Designing a minibinder for the PB1 domain of IAA19

The target is the PB1 domain of IAA19, an auxin-responsive protein from Arabidopsis thaliana.

Target sequence: LGYVKVSMDGVPYLRKMDLGSSQGYDDLAFALDKLFGFRGIGVALKDGDNCEYVTIYEDKDGDWMLAGDVPWGMFLESCKRLRIMKRSD

The site centers on target strands bearing the hydrophobic Ile56, Trp64, Met65, Leu66 and Met85. Around them lie the acidic Asp49, Asp59, Asp61 and Asp63, a loop running from Gly68 to Pro71, helical Met74 and Glu77, and Arg87 and Ser88 near the chain's end.

The starting binder has 63 residues: MKLSEERKKALEALIKEADEVEKKLEKIKSMDIEDKKEYYKIIKFLVKIKISIEIAILRIKKQ

All structures here are computed, and whether binding rises or falls is a prediction that no experiment has checked. Each candidate makes one or more swaps in the binder and is compared with the reference, the best design so far. The first reference is the starting binder, for which the calculation finds no reliable placement on the target.

1. What happens with Tyr40Glu and Ile51Leu, both in the binder's second helix? The candidate is a better predicted binder and becomes the reference. It now has a defined pose, with Leu51 nestled against target Ile56, Trp64, Met65 and Leu66. Glu40 rests on target Met74, though close to the like charge of target Glu77. Leucine suits both a helix and a hydrophobic patch, so it may supply an anchor, but the swaps arrive together and neither can claim the credit.

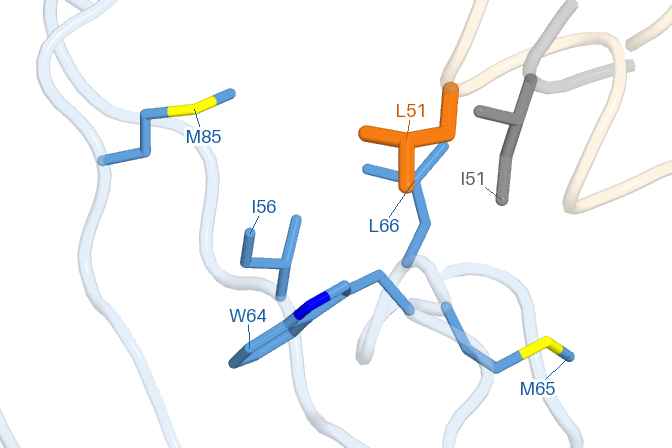
Ile51Leu beside target Ile56, Trp64, Met65, Leu66 and Met85, with the old side chain in gray, the new one in orange and target residues in blue. The close-ups each come from a single predicted structure, whose polar contacts are dashed; a bond that most other predictions lack is treated as absent in the text.

2. How does Leu58Glu fare, farther along that helix? The calculation favors it, and it is carried forward. Leucine only leans on target Arg87. Glutamate keeps that contact, adds a salt bridge to the arginine, and touches and hydrogen-bonds to target Ser88, backbone included. This polar end of the site seems to reward a side chain that can answer its charges.

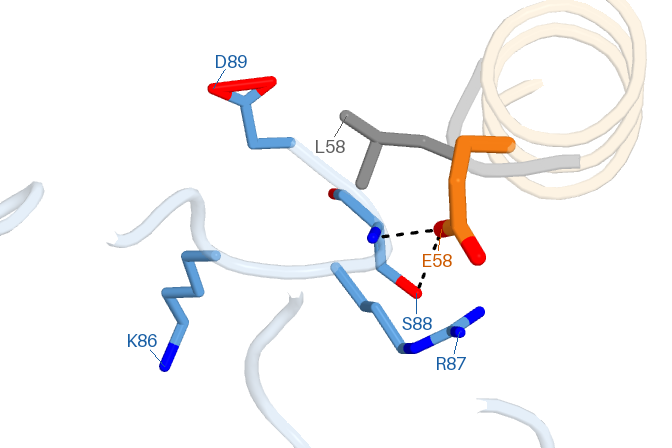
Leu58Glu with target Lys86, Arg87, Ser88 and Asp89.

3. What about Glu54Ile, one turn back? This makes a better predicted binder, and the reference takes it on. Glu54 forms a salt bridge with target Arg87 but also sits near the negative target Asp49. Isoleucine gives up both and lies against target Leu66. Removing repulsion and extending the hydrophobic contact probably outweigh the lost bridge, especially with binder Glu58 already pairing with that arginine.

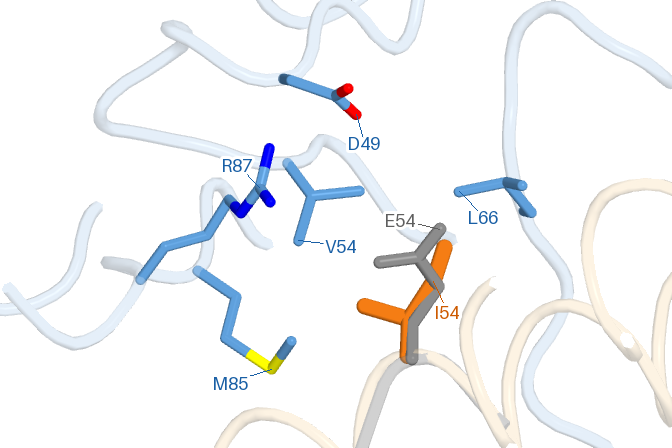
Glu54Ile among target Asp49, Val54, Leu66, Met85 and Arg87.

4. Suppose we try Lys44Tyr, also in the second helix? The swap is disfavored by the calculation, so the reference stands. Lys44 bridges to target Asp59, Asp61 and Asp63 while lying along Asp63 and Met65. Tyrosine hydrogen-bonds to Asp59 and touches target Met65 and Met74, but a neutral ring cannot balance an acidic cluster, which likely explains the decline. Elsewhere, binder Lys36 loses its salt bridge to target Glu77, and binder Tyr39 leaves target Pro71.

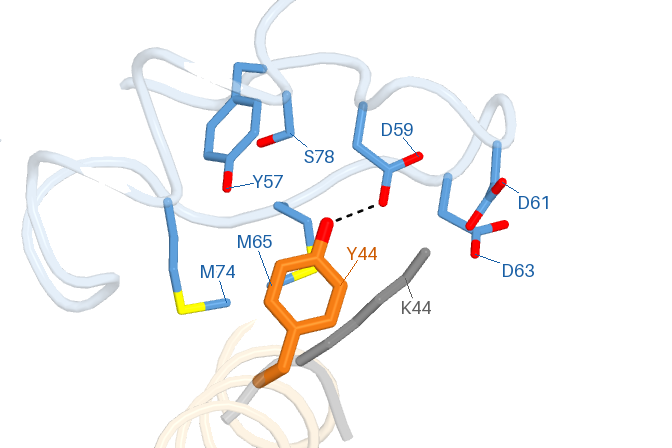
Lys44Tyr with target Asp59, Asp61, Asp63, Met65 and Met74.

5. Where do Glu40Lys and Leu51Ile take us? They give a far poorer predicted binder and are dropped. Lys40 stays on target Met74 and replaces repulsion from target Glu77 with a salt bridge, but binder Lys36 loses its own bridge to that residue. Ile51 keeps target Ile56, Trp64 and Leu66 yet misses Met65. Isoleucine branches nearer the backbone and may fit this patch less well, although the pairing prevents a firm verdict on either swap.

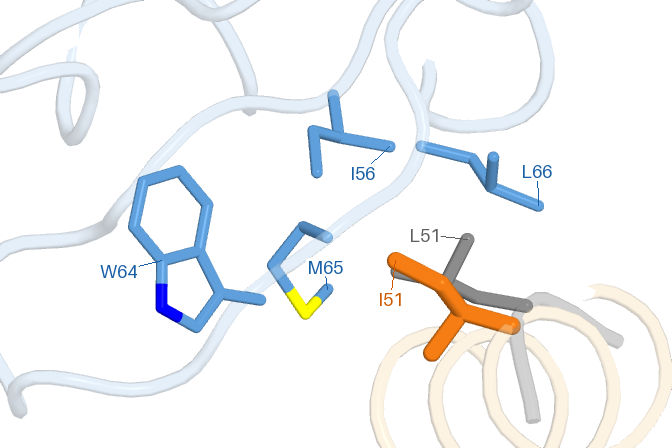
Leu51Ile against target Ile56, Trp64, Met65 and Leu66.

6. What do Lys44Met and Glu58Tyr do together? The calculation strongly disfavors this candidate, and we keep the reference. No dependable pose remains, so there are no new contacts to read. The swaps remove the charges that pair with the target's aspartate cluster and with its Arg87, plausibly loosening two separate parts of the interface at once.

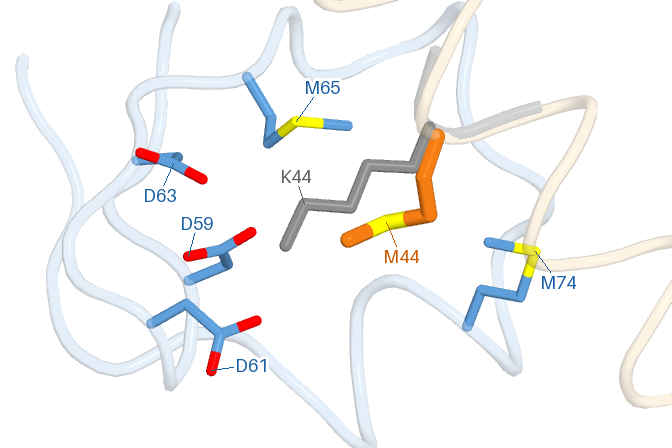
Lys44Met near target Asp59, Asp61, Asp63, Met65 and Met74.

7. And Lys44Arg, which keeps the positive charge? It is a poorer predicted binder and is set aside. Arginine still bridges to target Asp59, Asp61 and Asp63 and touches Met65, but rests on Asp61 instead of Asp63. Binder Leu25 also loses touch with target Asp69. The bulkier tip may shift the fit, though these contacts do not clearly explain the loss.

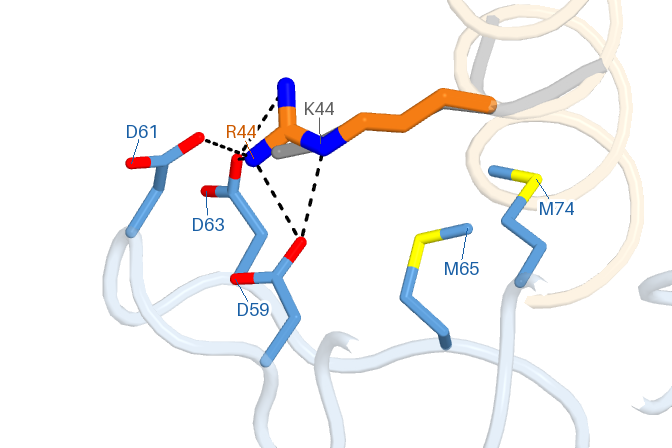
Lys44Arg facing target Asp59, Asp61, Asp63, Met65 and Met74.

8. How does the binder respond to Lys44Leu with Glu58Leu? The result is a much poorer predicted binder, and neither swap is kept. The calculation cannot settle on a pose. Leucine can neither form the salt bridges of Lys44 and Glu58 nor hydrogen-bond to target Ser88. As in candidate 6, the likely cost is the loss of charge pairing, with each position's share unknown.

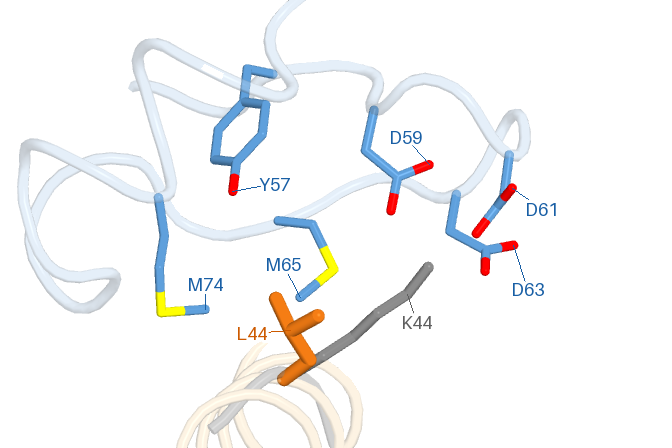
Lys44Leu beside target Tyr57, Asp59, Asp61, Asp63, Met65 and Met74.

9. What does Ile53Phe change in the second helix? Predicted binding stays about level, and the reference keeps isoleucine. Neither side chain makes a lasting contact with the target, so the larger ring presumably has nothing there to grip.

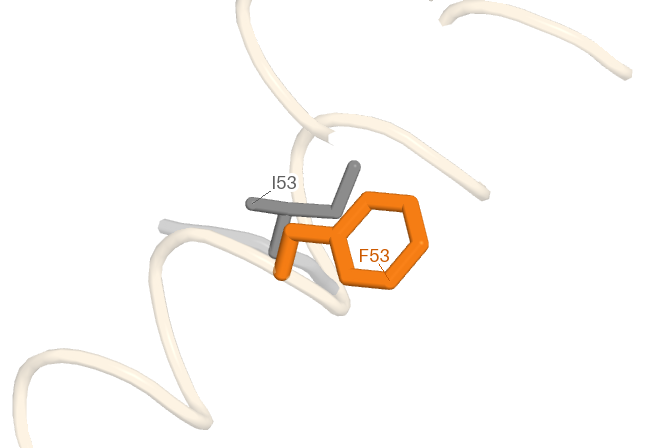
Ile53Phe, with no target residue near enough to be drawn.

10. What if we combine Lys29Glu in the first helix with Tyr39His in the second? The pair is disfavored by the calculation and left behind. Lys29 hydrogen-bonds to the backbone of target Asp69, whereas glutamate only grazes Asp69, Val70 and Pro71. Tyr39 rests on target Pro71, and histidine holds no stable contact. Binder Ile43 picks up target Val70 and Pro71, but binder Leu25 and Lys36 lose target Asp69 and Glu77, respectively. A weaker hold on this loop may be responsible, through either swap or both.

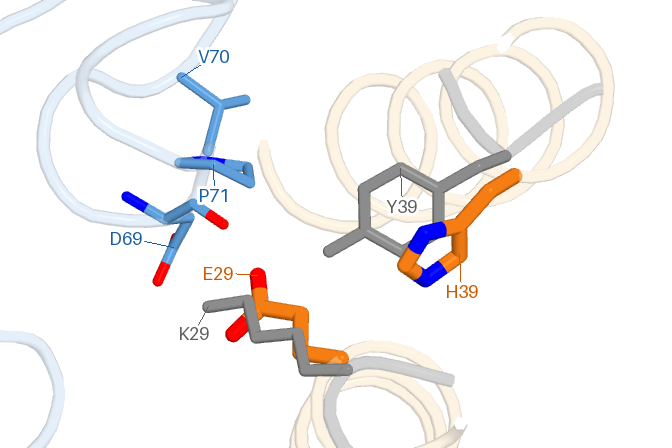
Lys29Glu and Tyr39His along target Asp69, Val70 and Pro71.

11. Now take Leu25Gln in the first helix and Val47Lys in the second: what follows? This is a far poorer predicted binder, so the reference is unchanged. In the reference, Leu25 touches target Asp69, and Val47 sits against target Met65, Leu66, Asp69 and Val70. The candidate has no trustworthy pose. A long, charged lysine in valine's snug, largely hydrophobic place is a reasonable suspect, but it is not tested alone.

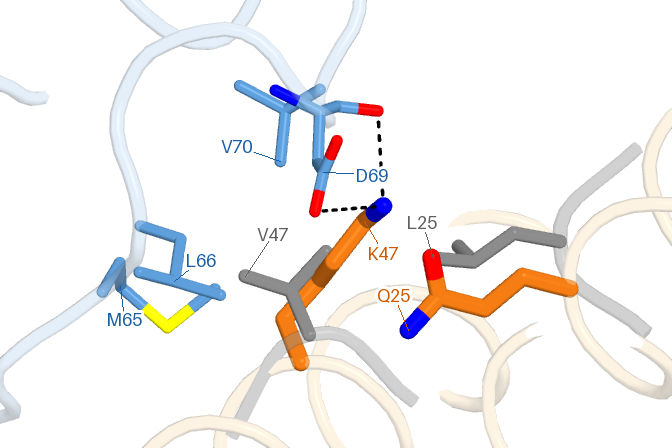
Val47Lys and Leu25Gln with target Met65, Leu66, Asp69 and Val70.

12. What comes of Lys61Thr, near the end of the second helix? The calculation disfavors it heavily, and lysine stays. Lys61 lies against target Ser88, close to the like charge of target Arg87. Threonine removes that repulsion and hydrogen-bonds to Ser88, though it no longer lies against it. These contacts do not account for so large a drop.

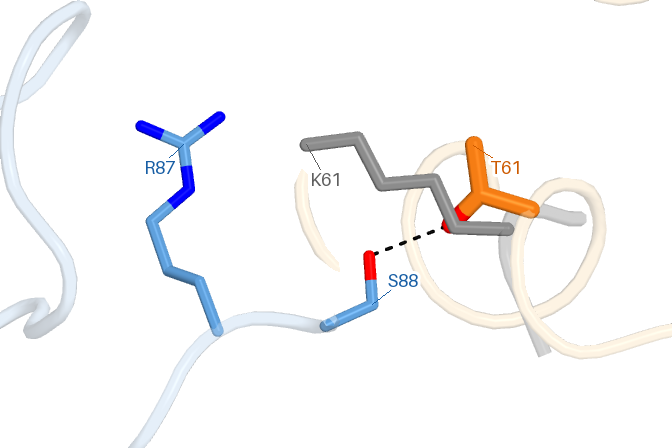
Lys61Thr next to target Arg87 and Ser88.

13. How does Glu58Tyr behave on its own? It yields a much poorer predicted binder and is discarded. Tyrosine still touches target Arg87 and Ser88, but the salt bridge and hydrogen bonds vanish, and binder Lys61 slips off Ser88. Mere contact appears insufficient here, and this swap could account for much of the decline in candidate 6.

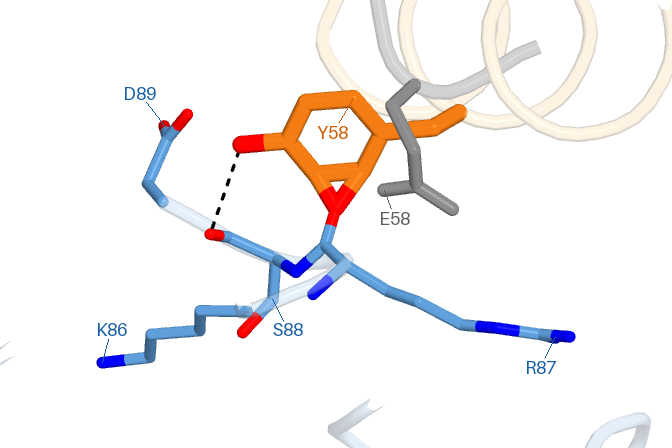
Glu58Tyr with target Lys86, Arg87, Ser88 and Asp89.

14. What is the effect of Leu25Asn plus Lys50Val? The calculation strongly disfavors them, and the reference holds. Leu25 touches target Asp69, while Lys50, in the second helix, lies along target Leu66 and Asp69 and forms a salt bridge with the latter. After the swaps, no reliable placement is found. Valine lacks lysine's reach and charge, which may matter, but this candidate and candidate 11 both also put a polar residue at binder position 25, so the cause stays open.

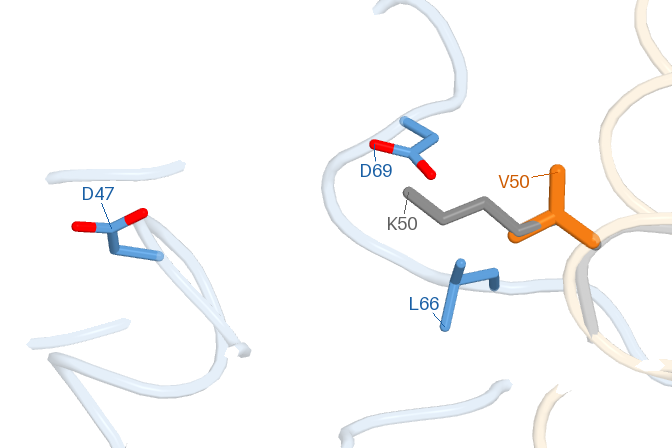
Lys50Val near target Asp47, Leu66 and Asp69.

15. What happens when Lys44Arg is paired with Lys62Val? The candidate is a poorer predicted binder and is not adopted. Arg44 retains the bridges to target Asp59, Asp61 and Asp63, and now rests on target Met65 and Met74 instead of Asp63 and Met65. At binder position 62, lysine and valine alike only brush target Ser88. Since arginine alone is also disfavored, it is the likelier cause.

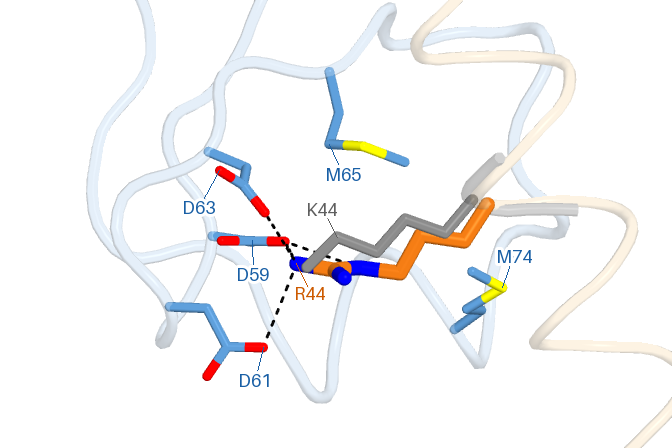
Lys44Arg among target Asp59, Asp61, Asp63, Met65 and Met74.

16. What if we reverse a charge with Glu58Lys? The calculation shows no clear preference, so glutamate remains. Lysine gives up the bridge to target Arg87 and the hydrogen bonds to Ser88. It still touches Arg87, however, and finds a salt bridge to target Asp89 and a hydrogen bond to the backbone of target Lys86. Because this stretch offers both charges, either sign can apparently find a partner, which leucine and tyrosine cannot.

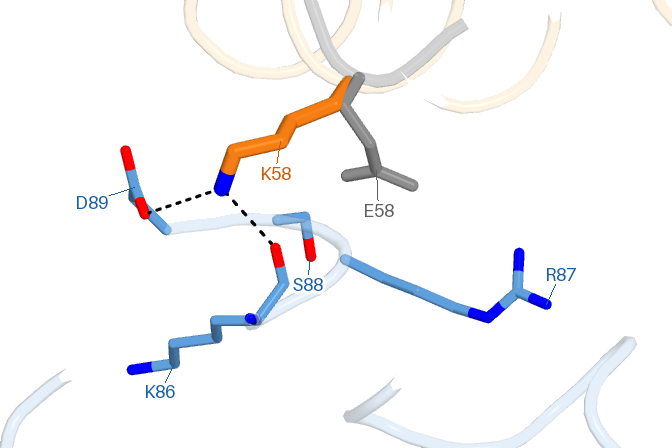
Glu58Lys beside target Lys86, Arg87, Ser88 and Asp89.

17. How do Leu25Ile and Ile55Leu fare, one in each helix? They make a better predicted binder, which becomes the reference. Ile25 only skims target Asp69, where leucine makes firmer contact. Leu55 reaches target Met85, whereas isoleucine there has no consistent partner. The added hydrophobic contact is a plausible source of the gain, though the swaps are not separated.

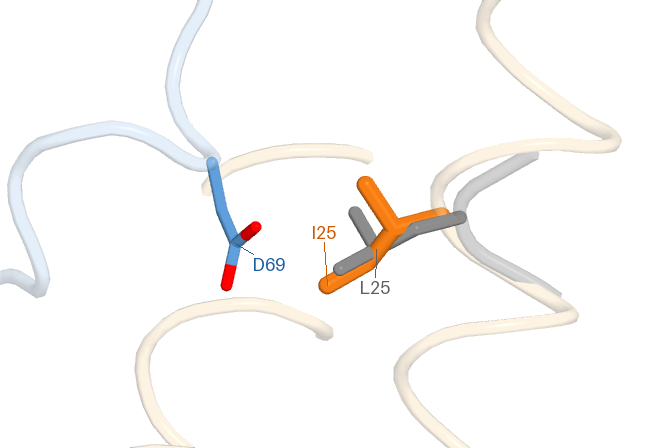
Leu25Ile beside target Asp69.

The best design overall is candidate 17, which carries Leu25Ile, Tyr40Glu, Ile51Leu, Glu54Ile, Ile55Leu and Leu58Glu. It is a far better predicted binder than the start, and its interface is modelled with confidence.

Final sequence: MKLSEERKKALEALIKEADEVEKKIEKIKSMDIEDKKEYEKIIKFLVKIKLSIILAIERIKKQ

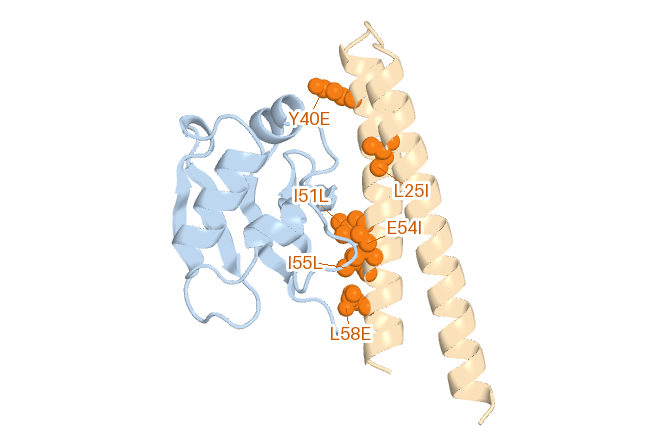
The final complex, with the target in pale blue, the binder in pale orange and side chains that differ from the start as orange spheres.

What, then, does this target want? The predictions favor a helix that lays hydrophobic side chains across the target's strands: Val47 and Leu51 around target Met65 and Leu66, Ile54 on target Leu66, and Leu55 on target Met85. Of these, only Ile54 is tested alone.

Around that center, they favor matched charges. Binder position 44 does best with lysine facing the target's aspartate cluster, ahead of arginine or tyrosine. Position 58 suits glutamate, or about equally lysine, and position 61 prefers lysine to threonine. In the final model, binder Lys36, Lys48 and Lys50 pair with target Glu77, Asp63 and Asp69, respectively, while binder Lys29 and Tyr39 hold the loop around target Pro71.

The calculation argues against uncharged residues at binder positions 44 and 58 and against glutamate at 54, near target Asp49. Less certainly, since these swaps come in pairs, it discourages charge at 47, valine at 50, isoleucine at 51 and polar residues at 25.